User: The target is a Rieske domain-containing protein from Sedentaria, and the binder is a nanobody. Where do they meet?

Target: MADSNWHKVGDVTSLSRRRCHPLYAETNKNDDLVLLFARGQFHAMEAWCSHLGGPLFKGDIEDFQGRPHIMCPWHGYMFDVEKGTNSIGLRQEVFPTKVEEGHVWVQYKCPLKLEPIGR

Starting nanobody: DVQLQASGGGSVQAGGSLRLSCVASQNISIFTTLGWYRQVPGSQRERVALIYLDIKDYAGSVEGRFTISRDNAKNSIYLQMNNLKPEDSAVYYCRAVRFGQYWGQGTQVTVSS

Modelled complex:
Amino acid sequence: MADSNWHKVGDVTSLSRRRCHPLYAETNKNDDLVLLFARGQFHAMEAWCSHLGGPLFKGDIEDFQGRPHIMCPWHGYMFDVEKGTNSIGLRQEVFPTKVEEGHVWVQYKCPLKLEPIGR
Amino acid sequence: DVQLQASGGGSVQAGGSLRLSCVASQNISIFTTLGWYRQVPGSQRERVALIYLDIKDYAGSVEGRFTISRDNAKNSIYLQMNNLKPEDSAVYYCRAVRFGQYWGQGTQVTVSS
């Protein structure tokens, strides 16, 4: 499972220039992820806020209690970028990332793209 | 449509104190996140303090010196700034988040040595 489902999402240098990138799933919108860059590390998480579906890739990364969090722009709920946890029990599923040969990879059930998909 | 009005800035000598206020046009109890940020010209805006679901959190550079608070009855957020240093000089902005994000217009704090 783990090794067979790695998908290349882009160049490390390019992707590290912004804190957030939407990753568009080829299956459907609900499978989209957000790629987060904080403290020199990439993280991948469900793109849509578990509260009411707000777009996390339009949110800000905020330090909170010594750890980076992604803040949903709709209602301001924050999720730990590494753990996906939230102070009131909301949870975003997180997915493994790696950097290999100058590229960022995400372990996920389907391919992911940096450009919007006409769906 | 939430409007935030920031005030309380000014000039003060190092070691002094100021209290910033931010008055909201709506009941502030509805916001998930309330905060103060600051910006020096030419630099990125930085977080100073947050109230997130009643949990207060501070940037390391101001912890122990600054206190964020709110008064729901007055629809107001405050930043009490004690033992001010020249590096605290900046425009301070209040922020509220729910159904979008809202920013105050800023209030200048200038700390002279």

Model: The target's site spans strands carrying acidic D60 and E62 and hydrophobic F64, M71, Y77 and M78, plus the loop of P73, W74 and H75 leading into G76. All structures and outcomes here are computed, not measured. Numbering is sequential along each chain rather than by an antibody scheme, and each mutant is compared with the incumbent, the best design so far.

User: What does R98→F in the nanobody's CDR3 do?

Model: Predicted binding is about the same, so the incumbent stays. Arginine only grazes the target's W74 and H75. Phenylalanine rests against H75, but that contact brings no clear benefit.

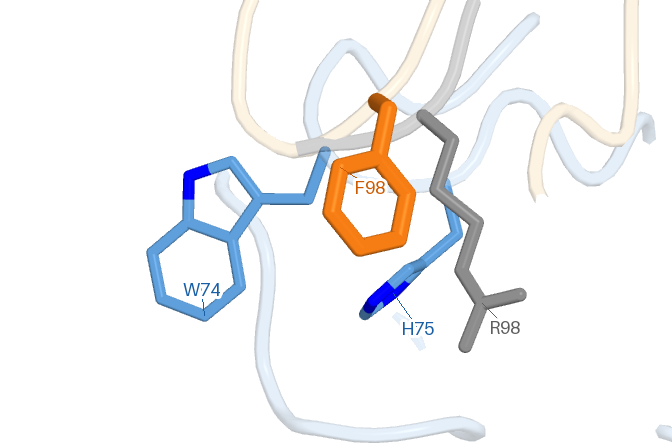
R98→F, with the old side chain gray, the new one orange, and target W74 and H75 blue. These views use one predicted model apiece and draw its polar contacts as dashes; the text counts only contacts that most of the models share.

User: And I55→Y with D57→S, in CDR2?

Model: This mutant ranks far worse. Both original residues lie against the target's F64, and D57 hydrogen-bonds to the backbone of target Q65. The mutant has no reliable pose, so disrupted packing around F64 is only an inference.

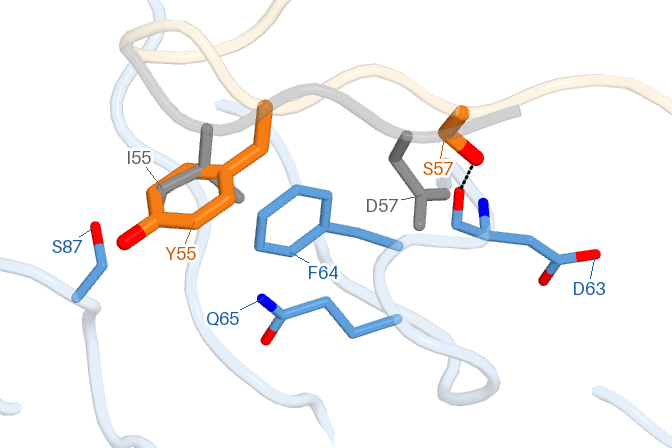
I55→Y and D57→S beside target F64 and Q65.

User: How about F99→V in CDR3?

Model: Predicted binding is weaker. F99 makes a backbone-to-backbone hydrogen bond with target W74 and leans on H75. A short, branched valine may cover that loop less well, though its placement is uncertain.

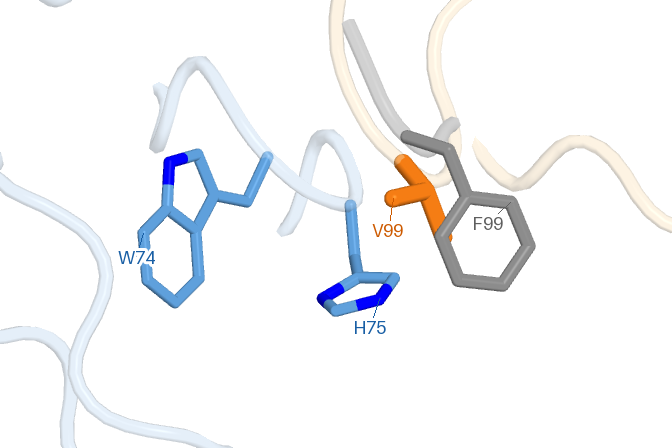
F99→V near target W74 and H75.

User: What if D57→L in CDR2 accompanies R98→H in CDR3?

Model: The calculation strongly disfavors the pair and yields no dependable pose. Leucine cannot make aspartate's side-chain hydrogen bond to target Q65. That may matter more than replacing the loosely engaged R98, but neither mutation is isolated.

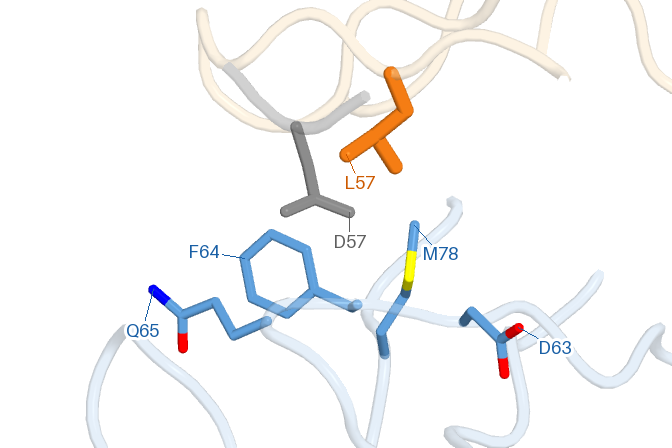
D57→L near target D63, F64 and Q65.

User: How do Y52→L and I55→V fare in CDR2?

Model: The modelled interaction gets weaker. Y52 nestles against the target's F64, Y77 and M78 and hydrogen-bonds to the M78 backbone, while I55 also meets F64. The new geometry is unresolved, but smaller side chains plausibly underfill this patch, and leucine lacks tyrosine's hydroxyl.

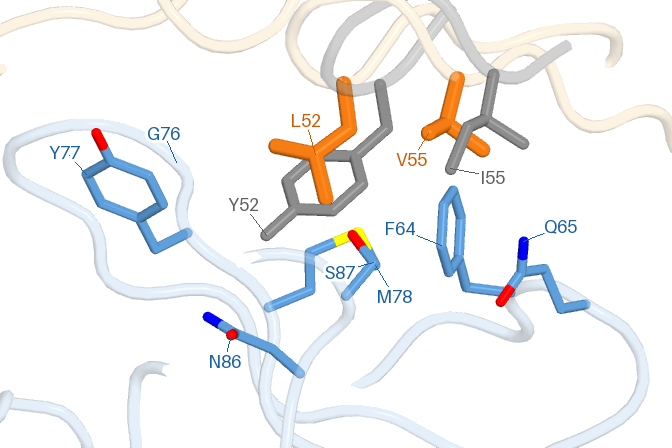
Y52→L and I55→V with target F64, Y77 and M78.

User: What about Q101→I in CDR3?

Model: Predicted binding is stronger, and this mutant becomes the incumbent. Glutamine hardly reaches the target's D60 and P73, whereas isoleucine settles against G59, M71 and P73, a largely nonpolar surface that probably suits a hydrocarbon better than an amide. Binder residues L50, V97 and F99 also gain contacts with target M78, P73 and W74, respectively.

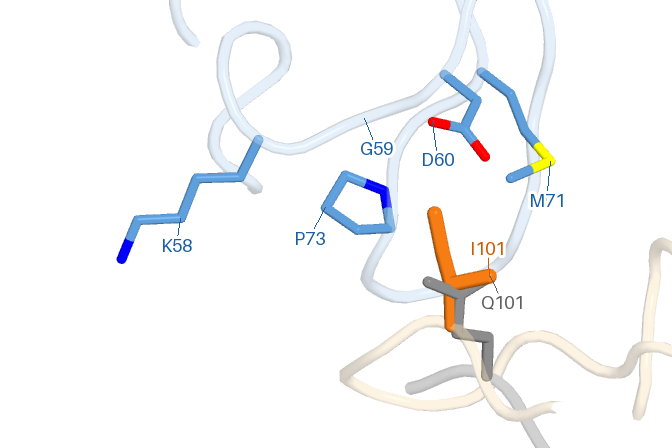
Q101→I beside target G59, M71 and P73.

User: What happens with G100→S and I101→Q in that loop?

Model: They are predicted to destabilize the complex greatly. The reversion gives up isoleucine's packing, and serine may restrict the backbone shape that lets G100 hydrogen-bond to target P73. With no trustworthy pose, serine's share is unclear.

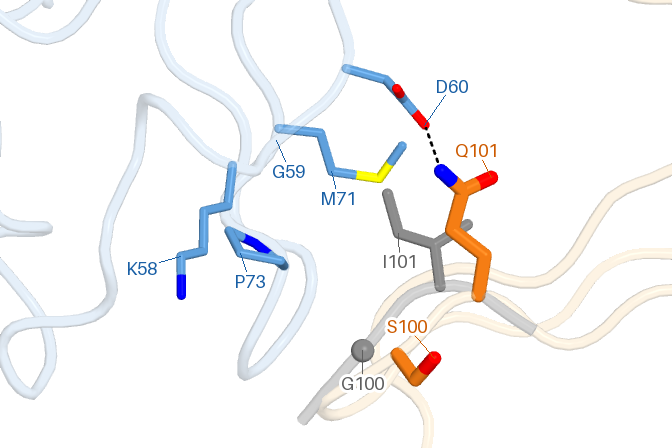
G100→S and I101→Q near target G59, M71 and P73.

User: And in CDR1, T32→S with T33→E?

Model: Predicted binding is much weaker. T32 and T33 hydrogen-bond to the target backbone at H75 and G76, respectively, and between them touch M71, G76 and Y77. The mutant cannot be placed reliably, but glutamate may be too long for its bond and may be repelled by target E62.

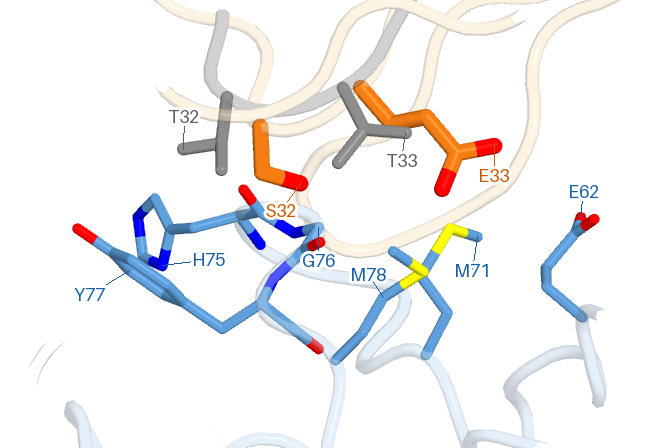
T32→S and T33→E laid onto the incumbent's pose, with target E62, M71, H75 and G76.

User: What of I55→P in CDR2 plus R95→V in CDR3?

Model: The pair ranks far worse, with no settled pose. R95 forms salt bridges with the target's D60 and E62, which valine cannot do. Proline could also distort CDR2 where I55 meets target F64, so either mutation may be responsible.

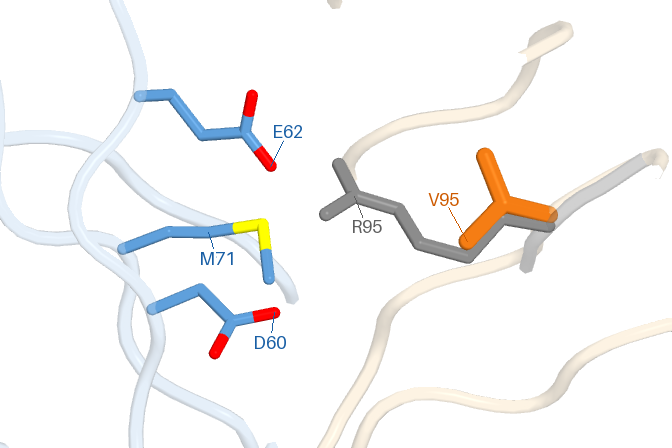
R95→V laid onto the incumbent's pose, with target D60, E62 and M71.

User: How does CDR3 take V97→G and R98→K?

Model: The modelled interaction gets much weaker. V97 fits against the target's M71, P73 and G76, while R98 merely skims the site. Lysine keeps the charge, so lost packing and added flexibility from glycine seem the likelier cause, although no firm pose confirms this.

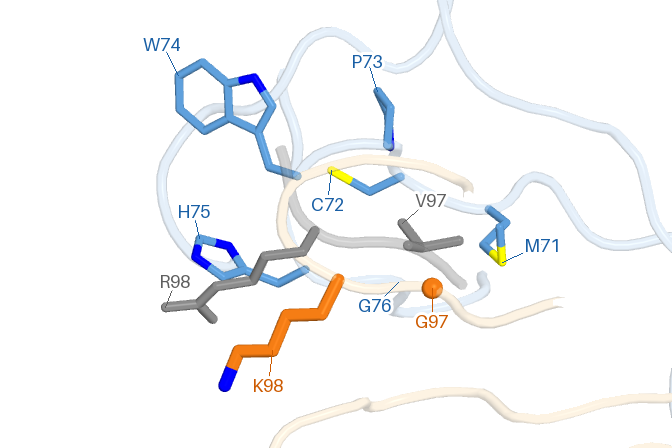
V97→G and R98→K with target M71 and P73 through G76.

User: Suppose T33→N in CDR1 is combined with R98→F in CDR3?

Model: The calculation favors this mutant, and both mutations carry forward. N33 keeps the hydrogen bond to the target's G76 backbone and sits against G76 instead of M71. F98 only brushes target W74, and binder R95 loses its salt bridge to D60. Since R98→F alone is neutral in the starting design, asparagine may be the contributor, but the contacts do not clearly explain the gain.

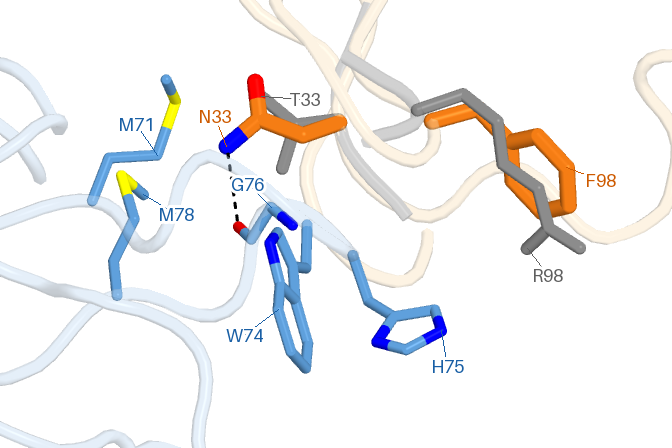
T33→N and R98→F near target M71, W74 and G76.

User: What do L53→V and K56→I do in CDR2?

Model: They are predicted to stabilize the complex, giving a new incumbent. V53 retains leucine's contact with target Y77 and adds hydrophobic I88, while position 56 has no consistent target contact before or after. Elsewhere, the binder's R47 gains a salt bridge to E62, its L50 shifts from M78 to F64, and its F98 meets H75, though its D57 loses the bond to Q65. This suggests a small resettling of the interface, attributable to neither mutation alone.

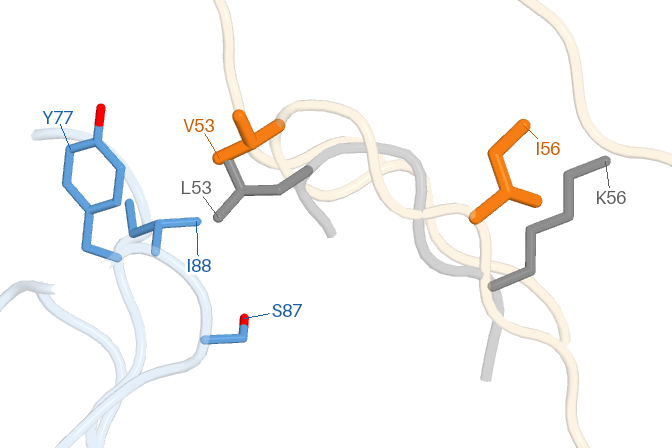
L53→V and K56→I with target Y77, S87 and I88.

User: And F99→R with G100→E in CDR3?

Model: Predicted binding becomes far weaker. R99 preserves the backbone bond to target W74 but loses phenylalanine's packing against W74 and H75. E100 loses glycine's backbone bond to target P73, and binder V53 parts from Y77. Long, charged side chains seem a poor match for this loop, despite some contacts gained in CDR2.

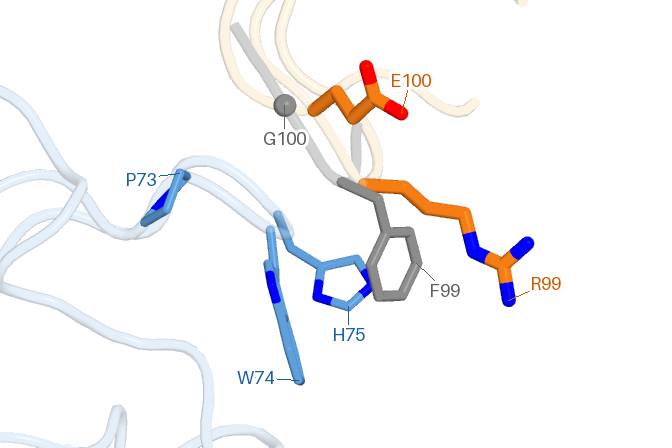
F99→R and G100→E beside target P73, W74 and H75.

User: What does N33→R do by itself in CDR1?

Model: It is strongly disfavored by the calculation. Asparagine lies close against target G76 and bonds to its backbone. Arginine is probably too long for that space, though the mutant's arrangement is uncertain.

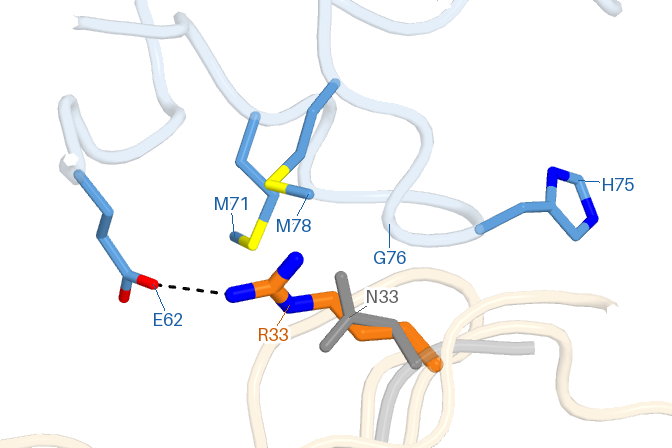
N33→R near target E62, M71 and G76.

User: How about N33→Y in CDR1 with Y52→L in CDR2?

Model: This mutant ranks much worse. Y33 hydrogen-bonds to target E62 and touches M71, G76 and M78, but gives up the G76 backbone bond. L52 loses tyrosine's packing and its bond to target M78, and binder V53 leaves I88. The new contacts apparently cannot compensate, even with the salt bridge from binder R95 to D60 restored.

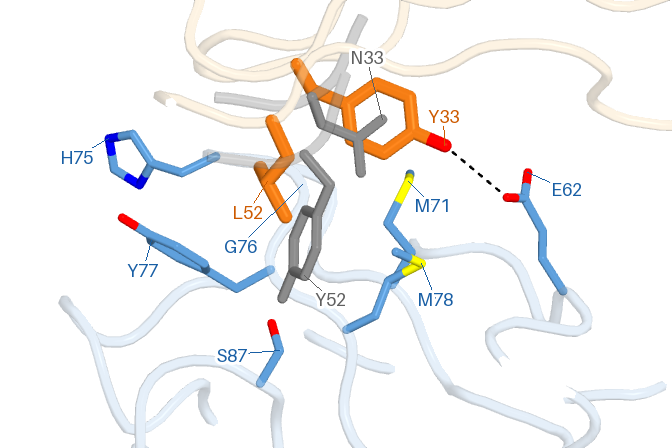
N33→Y and Y52→L with target E62, G76, Y77 and M78.

User: What is the effect of R95→W in CDR3?

Model: The modelled interaction weakens sharply. Tryptophan still contacts target M71 but forfeits the E62 salt bridge, and binder I101 loses contact with P73. New hydrogen bonds from CDR2 to target N86 and Q65 do not rescue it. Both the missing charge and the bulky ring may contribute.

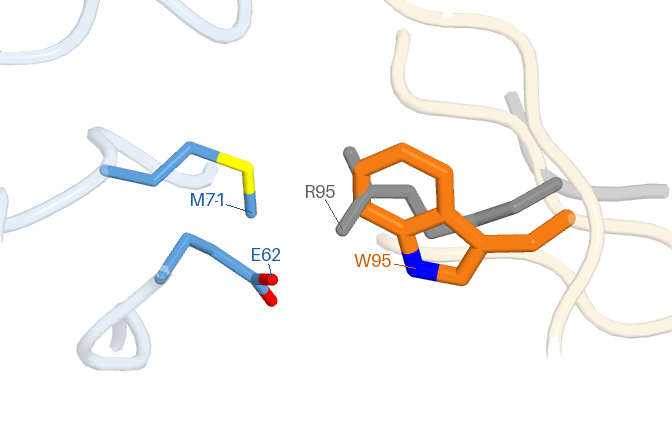
R95→W beside target E62 and M71.

User: Which design is best overall?

Model: The incumbent carrying T33→N, L53→V, K56→I, R98→F and Q101→I ranks far better than the start, and its interface is predicted with confidence.

Final nanobody: DVQLQASGGGSVQAGGSLRLSCVASQNISIFTNLGWYRQVPGSQRERVALIYVDIIDYAGSVEGRFTISRDNAKNSIYLQMNNLKPEDSAVYYCRAVFFGIYWGQGTQVTVSS

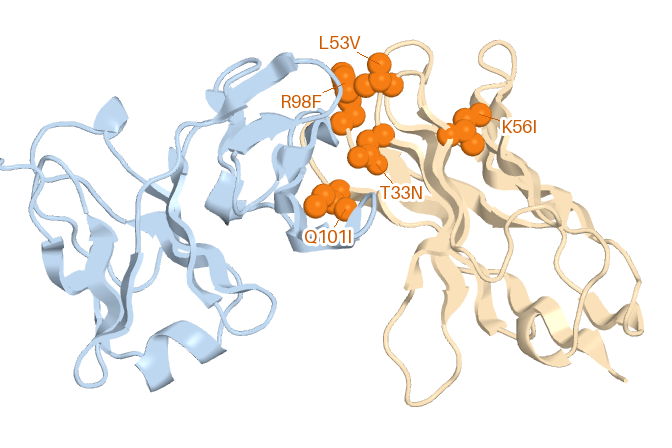
The whole complex, with the target pale blue, the binder pale orange, and side chains that differ from the start as orange spheres.

User: So what does this target want from a binder?

Model: The predictions favor hydrogen bonds to the target's backbone from P73 to G76, supplied by binder T32, N33, F99 and G100. That appears to call for a compact polar residue at 33, an aromatic at 99 and glycine at 100. They also favor nonpolar cover: binder V97 and I101 over target M71 and P73, tyrosine at 52 across F64, Y77 and M78, and aliphatic side chains at 53 and 55. Target E62 is best met by binder R95, supported by framework Y37 and R47, whereas the D60 salt bridge seems dispensable.

The calculations argue against long or bulky residues at 33, losing the charge at 95, shrinking 52 or 97, replacing D57, and placing charges at 99 and 100. Several of these lessons rest on paired mutations, so they are less certain for any single position.